# Designing a nanobody against ribosomal protein L31e

The target is protein L31e of the large (50S) ribosomal subunit, from an unclassified Candidatus Bathyarchaeota archaeon.

Target sequence: MSLVMVRIPKKIAKQWVLRHEKDGLDEYNISIFLKLQYELKNYELTPERLLLFTMHFQKRGGQPMRAKLWVRERKINDVVELILIRAHAEPL

Its binding site combines a helix, a loop and exposed strands, where basic side chains sit among aromatic and aliphatic ones. The binder, a 126-residue nanobody, approaches mainly through its CDR2 and CDR3 loops.

Starting binder: EVQLQASGGGLVQAGGSLRLSCAASGRISSDSVMAWFRQAPGKEREFVTAIDWDEGITSYTDSVKGRFTISRDNAKNTVYLEMNSLKPEDTAVYYCATNVPTPILRVNDPKEYQYWGQGTQVTVSS

Numbering is sequential along each chain, with no antibody scheme. All structures and binding changes here are computed, and none is confirmed by measurement. Each round mutates the baseline, the best binder so far.

## Round 1

Q: In CDR3, Ile104 rests against target Gln37, Tyr38, Lys41 and Phe53, while Leu105 pairs backbones with target Leu52. Do Ile104 to Gly and Leu105 to Phe weaken the interaction?

A: Yes, it is predicted to weaken greatly, with no reliable bound structure. Glycine probably leaves a hydrophobic patch uncovered, though phenylalanine may contribute.

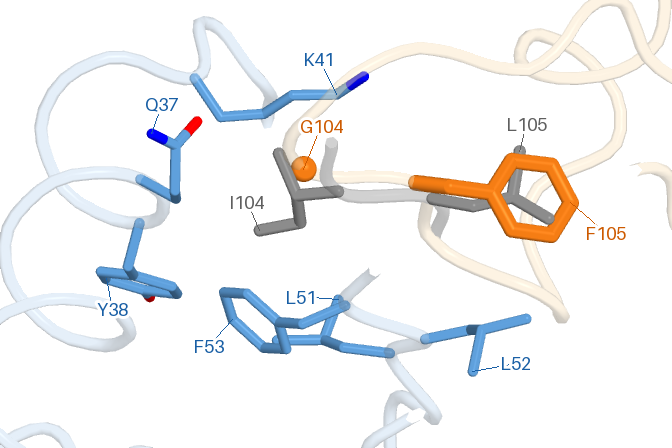
Ile104 to Gly and Leu105 to Phe, overlaid on the baseline pose near target Lys41, Leu52 and Phe53, with old side chains gray, new ones orange and target residues blue. The close-ups each come from a single predicted structure, whose polar contacts are dashed; the text counts only contacts that most of the models share.

## Round 2

Q: CDR2's Asp54 forms a salt bridge with target Arg66, and CDR3's Val107 nestles among target Leu50, Leu51, Leu52 and Trp70. True or false: with Asp54 to Asn and Val107 to Asn, the binder binds less well.

A: True, predicted binding is far poorer and placement is uncertain. A polar amide likely suits that greasy cluster badly, and a salt-bridging charge disappears too.

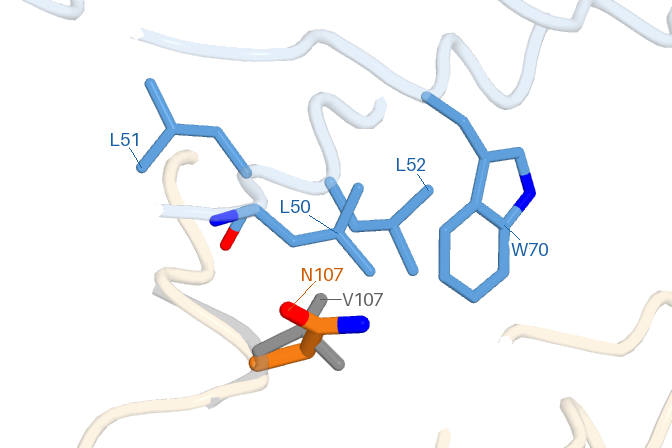
Val107 to Asn, overlaid on the baseline pose beside target Leu50, Leu52 and Trp70.

## Round 3

Q: In CDR3, Pro103 touches target Gln37, and Arg106 lies along target Lys41, Tyr43 and Leu51. How do Pro103 to Val and Arg106 to Tyr rate?

A: Very harmful, by prediction. No trustworthy complex emerges, so contacts cannot identify the cause.

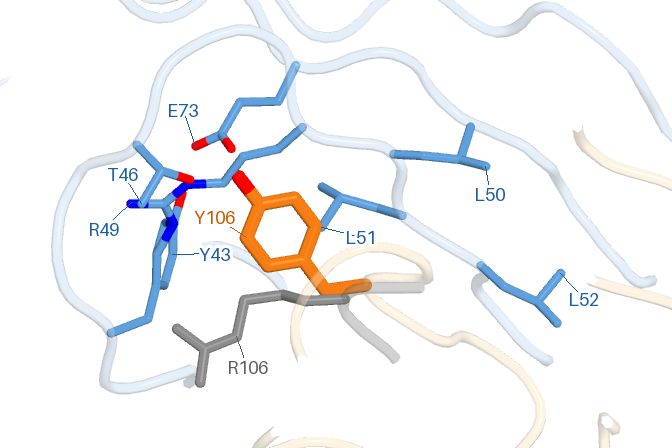
Arg106 to Tyr, overlaid on the baseline pose near target Tyr43, Arg49 and Leu51.

## Round 4

Q: CDR2's Asp52 forms a salt bridge with target Lys68, and Leu105 bonds to the target's backbone. Do Asp52 to Asn and Leu105 to Phe leave binding intact?

A: No, modelled binding is severely impaired, without a dependable pose. Neutralizing the aspartate may matter, but Phe105 also appears in round 1.

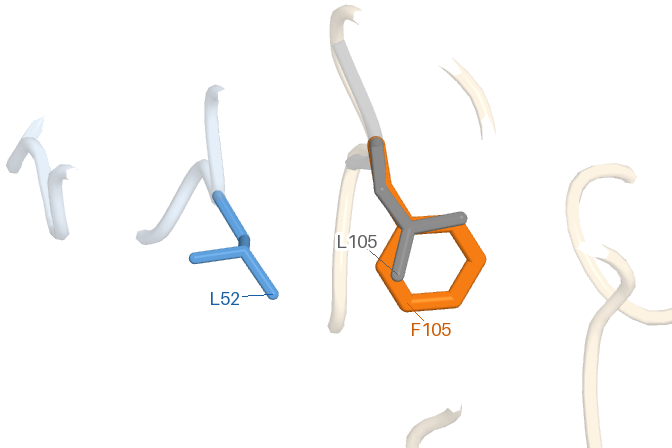
Leu105 to Phe beside target Leu52.

## Round 5

Q: Asp52 pairs with target Lys68, while Ile104, Arg106 and CDR3's Glu112 all meet target Lys41. Do Asp52 to Ile, Ile104 to Met, Arg106 to Phe and Glu112 to Asp weaken the interaction?

A: Yes, it is predicted to weaken, and the binder's position is unresolved. The missing charge at 52 is one suspect among several.

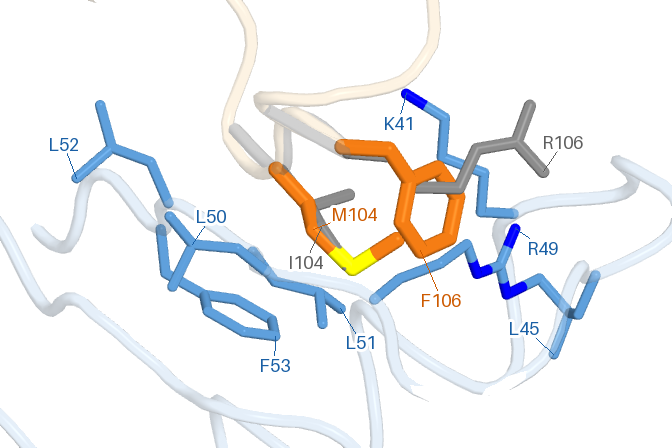
Arg106 to Phe and Ile104 to Met near target Lys41, Leu51 and Phe53.

## Round 6

Q: Asp52 and Glu112 form salt bridges with target Lys68 and Lys41, respectively. True or false: Asp52 to Val with Glu112 to Pro lowers affinity.

A: True, predicted affinity falls, with no convincing docking. Both lysines presumably miss their acidic partners.

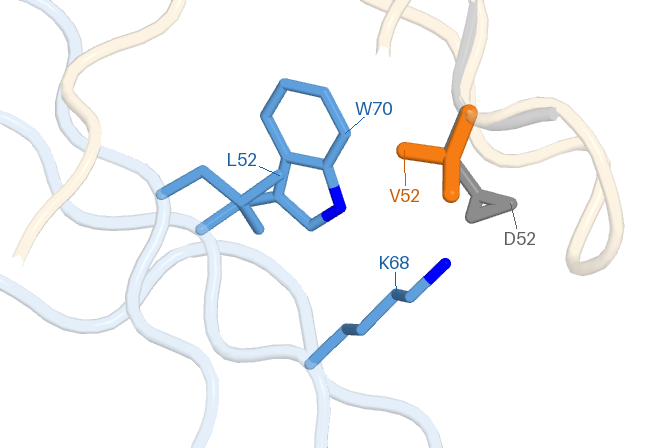
Asp52 to Val, overlaid on the baseline pose near target Lys68 and Trp70.

## Round 7

Q: Pro103 touches target Gln37, and Ile104 covers target Gln37, Tyr38, Lys41 and Phe53. How do Pro103 to Leu and Ile104 to Leu rate?

A: Beneficial, by prediction, and both enter the baseline. Leu103 keeps proline's contacts, including a backbone bond to target Thr54. Leu104 trades target Tyr38 for Leu51, so branching farther from the backbone may fit this patch better.

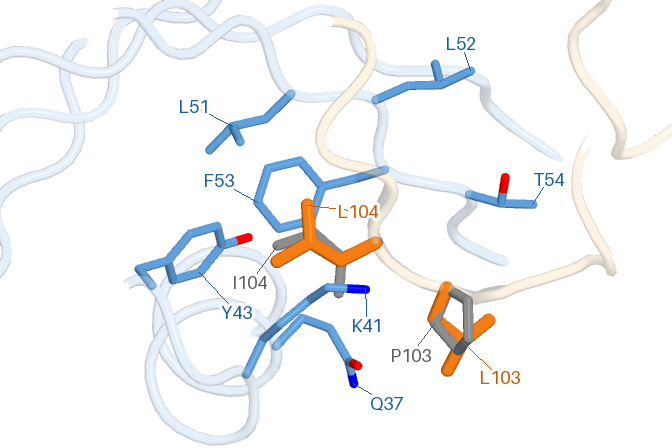
Ile104 to Leu and Pro103 to Leu among target Gln37, Lys41, Leu51 and Phe53.

## Round 8

Q: CDR3's Asn108 grazes target Glu48, Arg49 and Leu50, and Glu112 pairs with target Lys41. Do Asn108 to Asp and Glu112 to Asp leave binding intact?

A: No, predicted binding declines. Yet Asp108 and neighboring Asp109 gain salt bridges to target Arg49, and Asp112 keeps the one to Lys41. These contacts do not explain the decline.

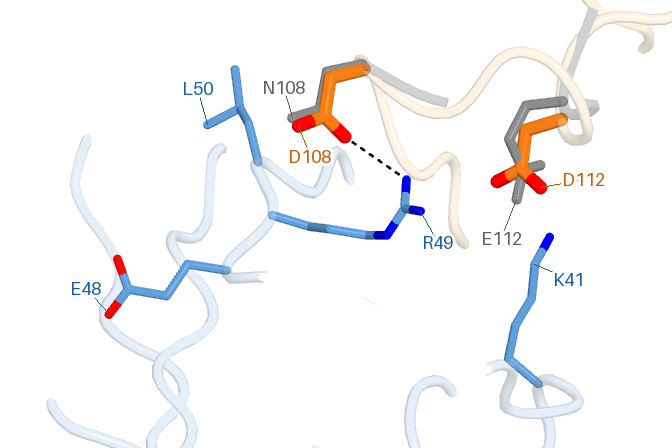
Asn108 to Asp and Glu112 to Asp near target Lys41 and Arg49.

## Round 9

Q: CDR2's Glu55 touches target His88, Leu104 and Leu105 meet target Phe53 and Leu52, and Asn108 skims target Arg49. Do Glu55 to Asp, Leu104 to Arg, Leu105 to Thr and Asn108 to Arg weaken the interaction?

A: Yes, sharply in the prediction, which yields no credible complex. The new arginines may be repelled by target Lys41 and Arg49.

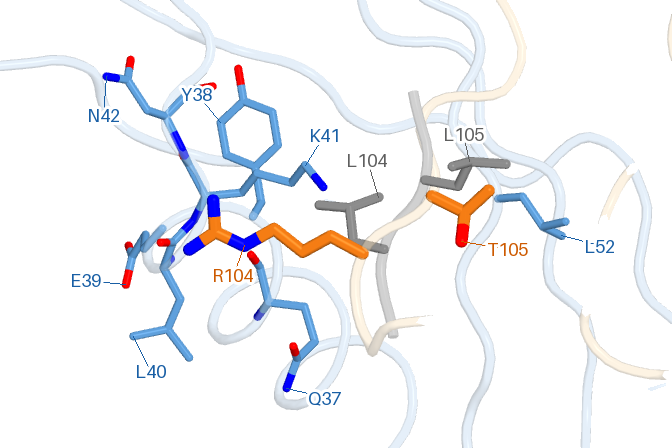
Leu104 to Arg and Leu105 to Thr, overlaid on the baseline pose near target Gln37, Lys41 and Leu52.

## Round 10

Q: Leu105 pairs backbones with target Leu52, and Arg106 lines target Lys41, Tyr43 and Leu51. True or false: Leu105 to Tyr with Arg106 to Ala reduces binding.

A: True, modelled binding drops. Tyr105 keeps the backbone bond and leans on target Leu52. Ala106 touches target Arg49 and bonds through its backbone to Tyr43, but seems too small to cover Lys41 and Leu51.

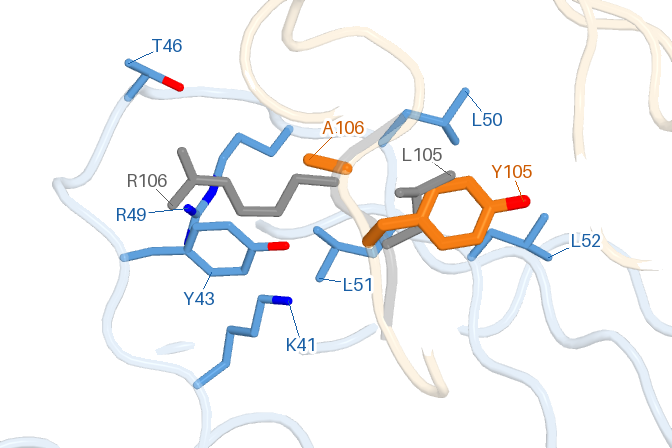
Arg106 to Ala and Leu105 to Tyr near target Tyr43, Arg49 and Leu52.

## Round 11

Q: Leu103 touches target Gln37, and Arg106 contacts target Lys41, Tyr43 and Leu51 and hydrogen-bonds to Asn42's backbone. How do Leu103 to Gly and Arg106 to Phe rate?

A: Very harmful, by prediction. Gly103 loses target Gln37, while Phe106 reaches target Arg49 but gives up Tyr43 and Asn42. Lost packing and a floppier loop could both contribute.

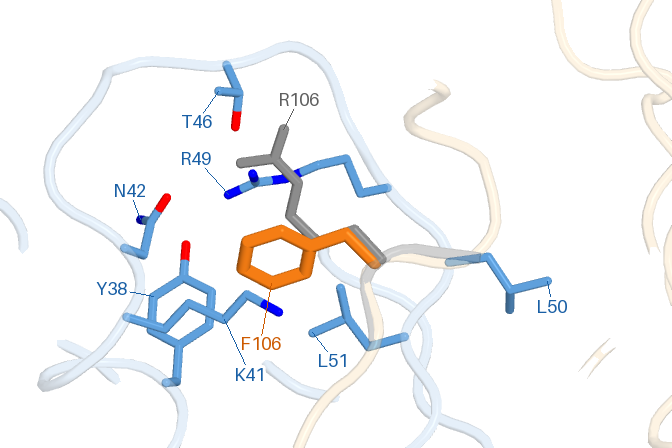
Arg106 to Phe near target Lys41, Arg49 and Leu51.

## Round 12

Q: Leu103 and Leu104 both meet target Gln37, and Leu104 extends to target Leu51 and Phe53. Do Leu103 to Gly and Leu104 to Asn leave binding intact?

A: No, predicted binding is much worse, with no settled pose. Removing both nonpolar side chains probably undermines CDR3's fit.

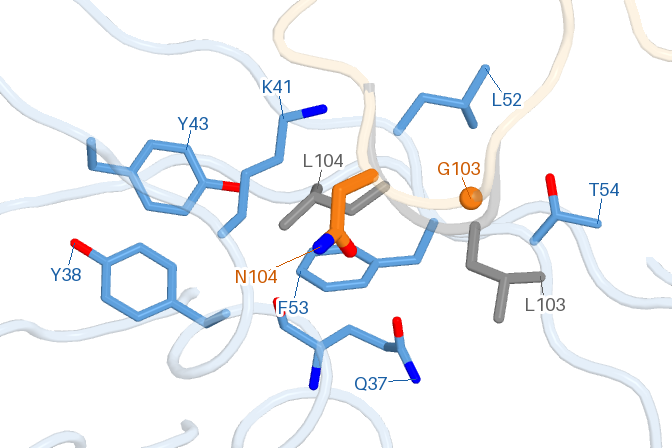
Leu104 to Asn and Leu103 to Gly, overlaid on the baseline pose near target Gln37 and Phe53.

## Round 13

Q: Asp54 pairs with target Arg66, Leu103 touches target Gln37, and Arg106 and Asn108 lie near target Arg49. Do Asp54 to Glu, Leu103 to Pro, Arg106 to Leu and Asn108 to Asp weaken the interaction?

A: No, it is predicted to tighten, and all four join the baseline. Glu54 loses the salt bridge, and Pro103 preserves leucine's contacts. Leu106 still covers target Lys41, Tyr43 and Leu51 without repelling Arg49, which now pairs with binder Asp108 and Asp109. Better charge matching is plausible, though no mutation is isolated.

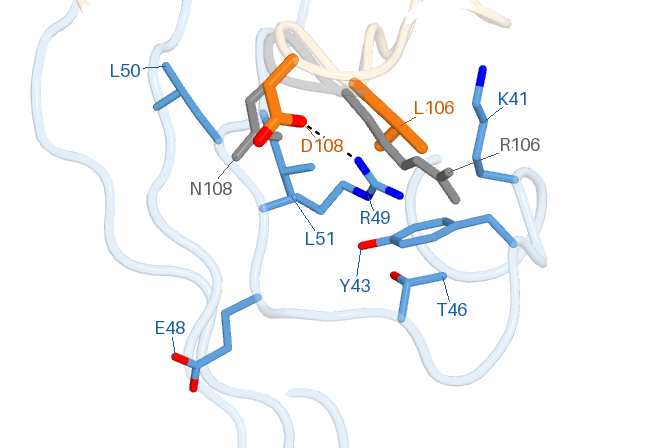
Arg106 to Leu and Asn108 to Asp near target Tyr43, Arg49 and Leu51.

## Round 14

Q: CDR2's Ser59 touches target Trp70, and Leu106 covers target Lys41, Tyr43 and Leu51. True or false: Ser59 to Asp with Leu106 to Pro reduces binding.

A: True, predicted binding falls steeply. Pro106 retains those neighbors, but Asp59 shifts to target Leu50. Binder Val107 loses its packing with target Leu52, and binder Thr58 its bond to target Arg86. Proline may distort the loop, or the charge may dislike its nonpolar surroundings.

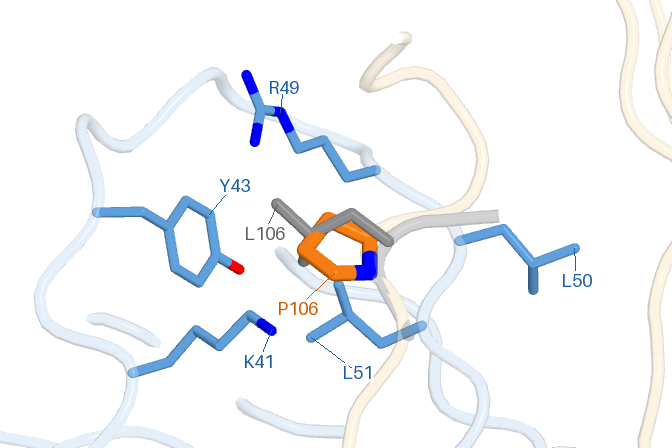
Leu106 to Pro near target Lys41, Tyr43 and Leu51.

## Round 15

Q: Glu55 touches target His88 and the like-charged Glu90, while Glu112 pairs with target Lys41. How do Glu55 to Asp and Glu112 to Asp rate?

A: Beneficial, by prediction, and the baseline takes both. Asp55 keeps target His88 but withdraws from Glu90, probably easing repulsion. Asp112 maintains the salt bridge.

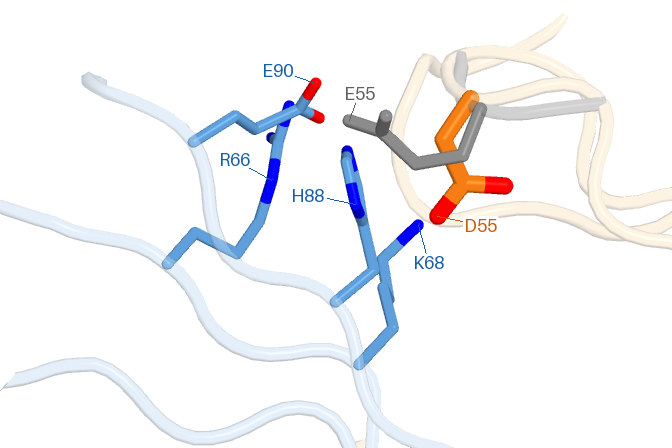
Glu55 to Asp near target His88 and Glu90.

## Round 16

Q: Leu105 pairs backbones with target Leu52, and CDR3's Asp109 forms a salt bridge with target Arg49. Do Leu105 to Ile and Asp109 to Phe leave binding intact?

A: No, modelled binding suffers badly. Ile105 keeps its bond and adds packing with target Leu52. Phe109 touches target Arg49 but cannot balance its charge, the likelier cost.

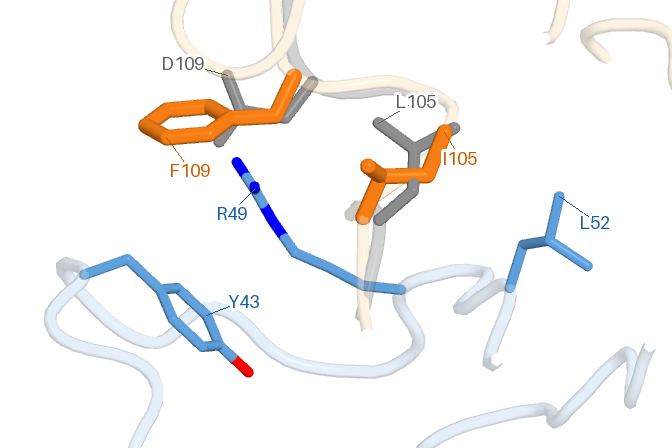
Leu105 to Ile and Asp109 to Phe near target Arg49 and Leu52.

## Round 17

Q: Asp52 pairs with target Lys68, and Leu104 covers target Gln37, Lys41, Leu51 and Phe53. Do Asp52 to Ala and Leu104 to Ile weaken the interaction?

A: Yes, it is predicted to weaken greatly. Ala52 forfeits the salt bridge and only brushes target Trp70. Ile104 loses target Leu51 and its backbone bond to Lys41. Either loss could matter.

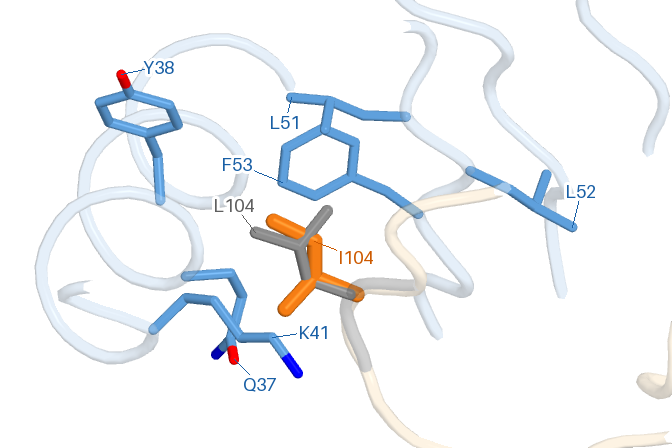
Leu104 to Ile among target Gln37, Lys41, Leu51 and Phe53.

## Round 18

Q: In CDR2, Asp55 touches target His88, and Ile57 rests on target Trp70 and His88. True or false: Asp55 to Ala with Ile57 to Gly reduces binding.

A: False, predicted binding improves, and both carry forward. Ala55 keeps target His88, while Gly57 merely skims target Trp70 and Arg86. Removing an acid near target Glu90 may help, but the contacts do not explain the gain.

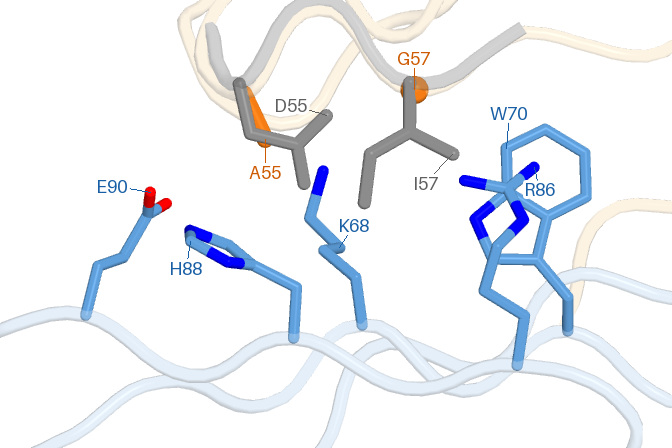
Ile57 to Gly and Asp55 to Ala near target Trp70, His88 and Glu90.

## Round 19

Q: Asp52 pairs with target Lys68, while Asp108 lies against target Arg49 and hydrogen-bonds to Leu50's backbone. How do Asp52 to Glu and Asp108 to Ile rate?

A: Harmful, by prediction. Glu52 abandons target Lys68 to hydrogen-bond with Trp70 and His88, and Ile108 makes only glancing contact. Length as well as charge may matter at 52, though the bond lost at 108 could also count.

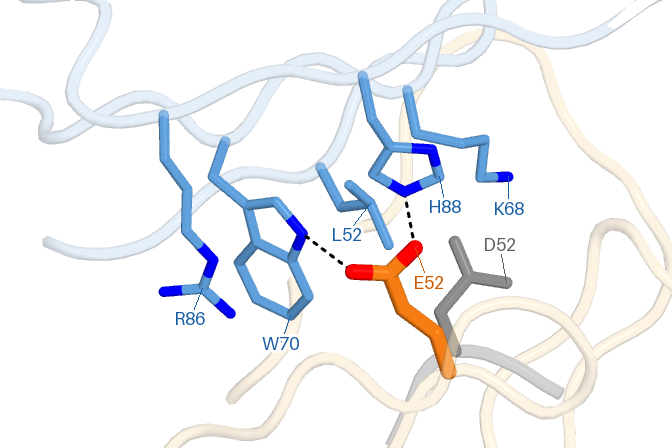
Asp52 to Glu near target Lys68, Trp70 and His88.

## What this target wants

The best design comes from round 18, with a confidently modelled interface and far better predicted binding than the start.

Final binder: EVQLQASGGGLVQAGGSLRLSCAASGRISSDSVMAWFRQAPGKEREFVTAIDWEAGGTSYTDSVKGRFTISRDNAKNTVYLEMNSLKPEDTAVYYCATNVPTPLLLVDDPKDYQYWGQGTQVTVSS

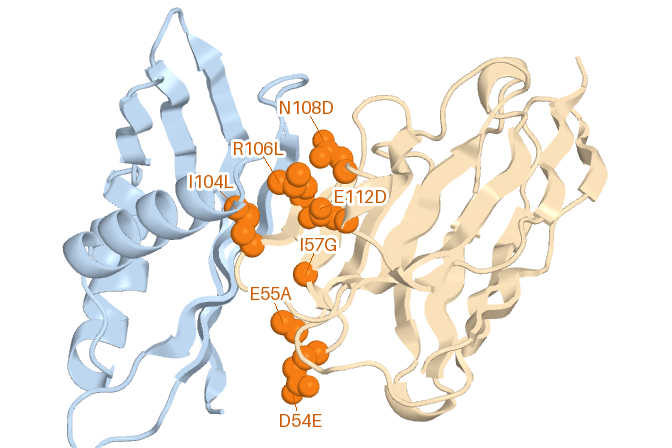
The final complex, with the target pale blue, the binder pale orange and side chains that differ from the start as orange spheres.

CDR3 carries most of the interface, with binder residues 103, 105 and 107 pairing backbones with target Thr54, Leu52 and Leu50. The predictions favor aliphatic side chains here: proline or leucine at 103, leucine from 104 through 106, and Val107 against target Trp70.

Around this core, they favor aspartates facing basic target residues: 52 at Lys68, 108 and 109 at Arg49, and 112 at Lys41. CDR1's Asp31, never mutated, pairs with target Arg66. Small, uncharged residues suit binder positions 55 and 57.

The predictions disfavor replacing binder Asp52, Leu105 or Asp109, putting glycine or polar residues into the CDR3 core, and placing aromatics or proline at 106. They also suggest avoiding positive charge near target Arg49 and long acids near target Glu90. Every round combines mutations, so each preference remains an inference.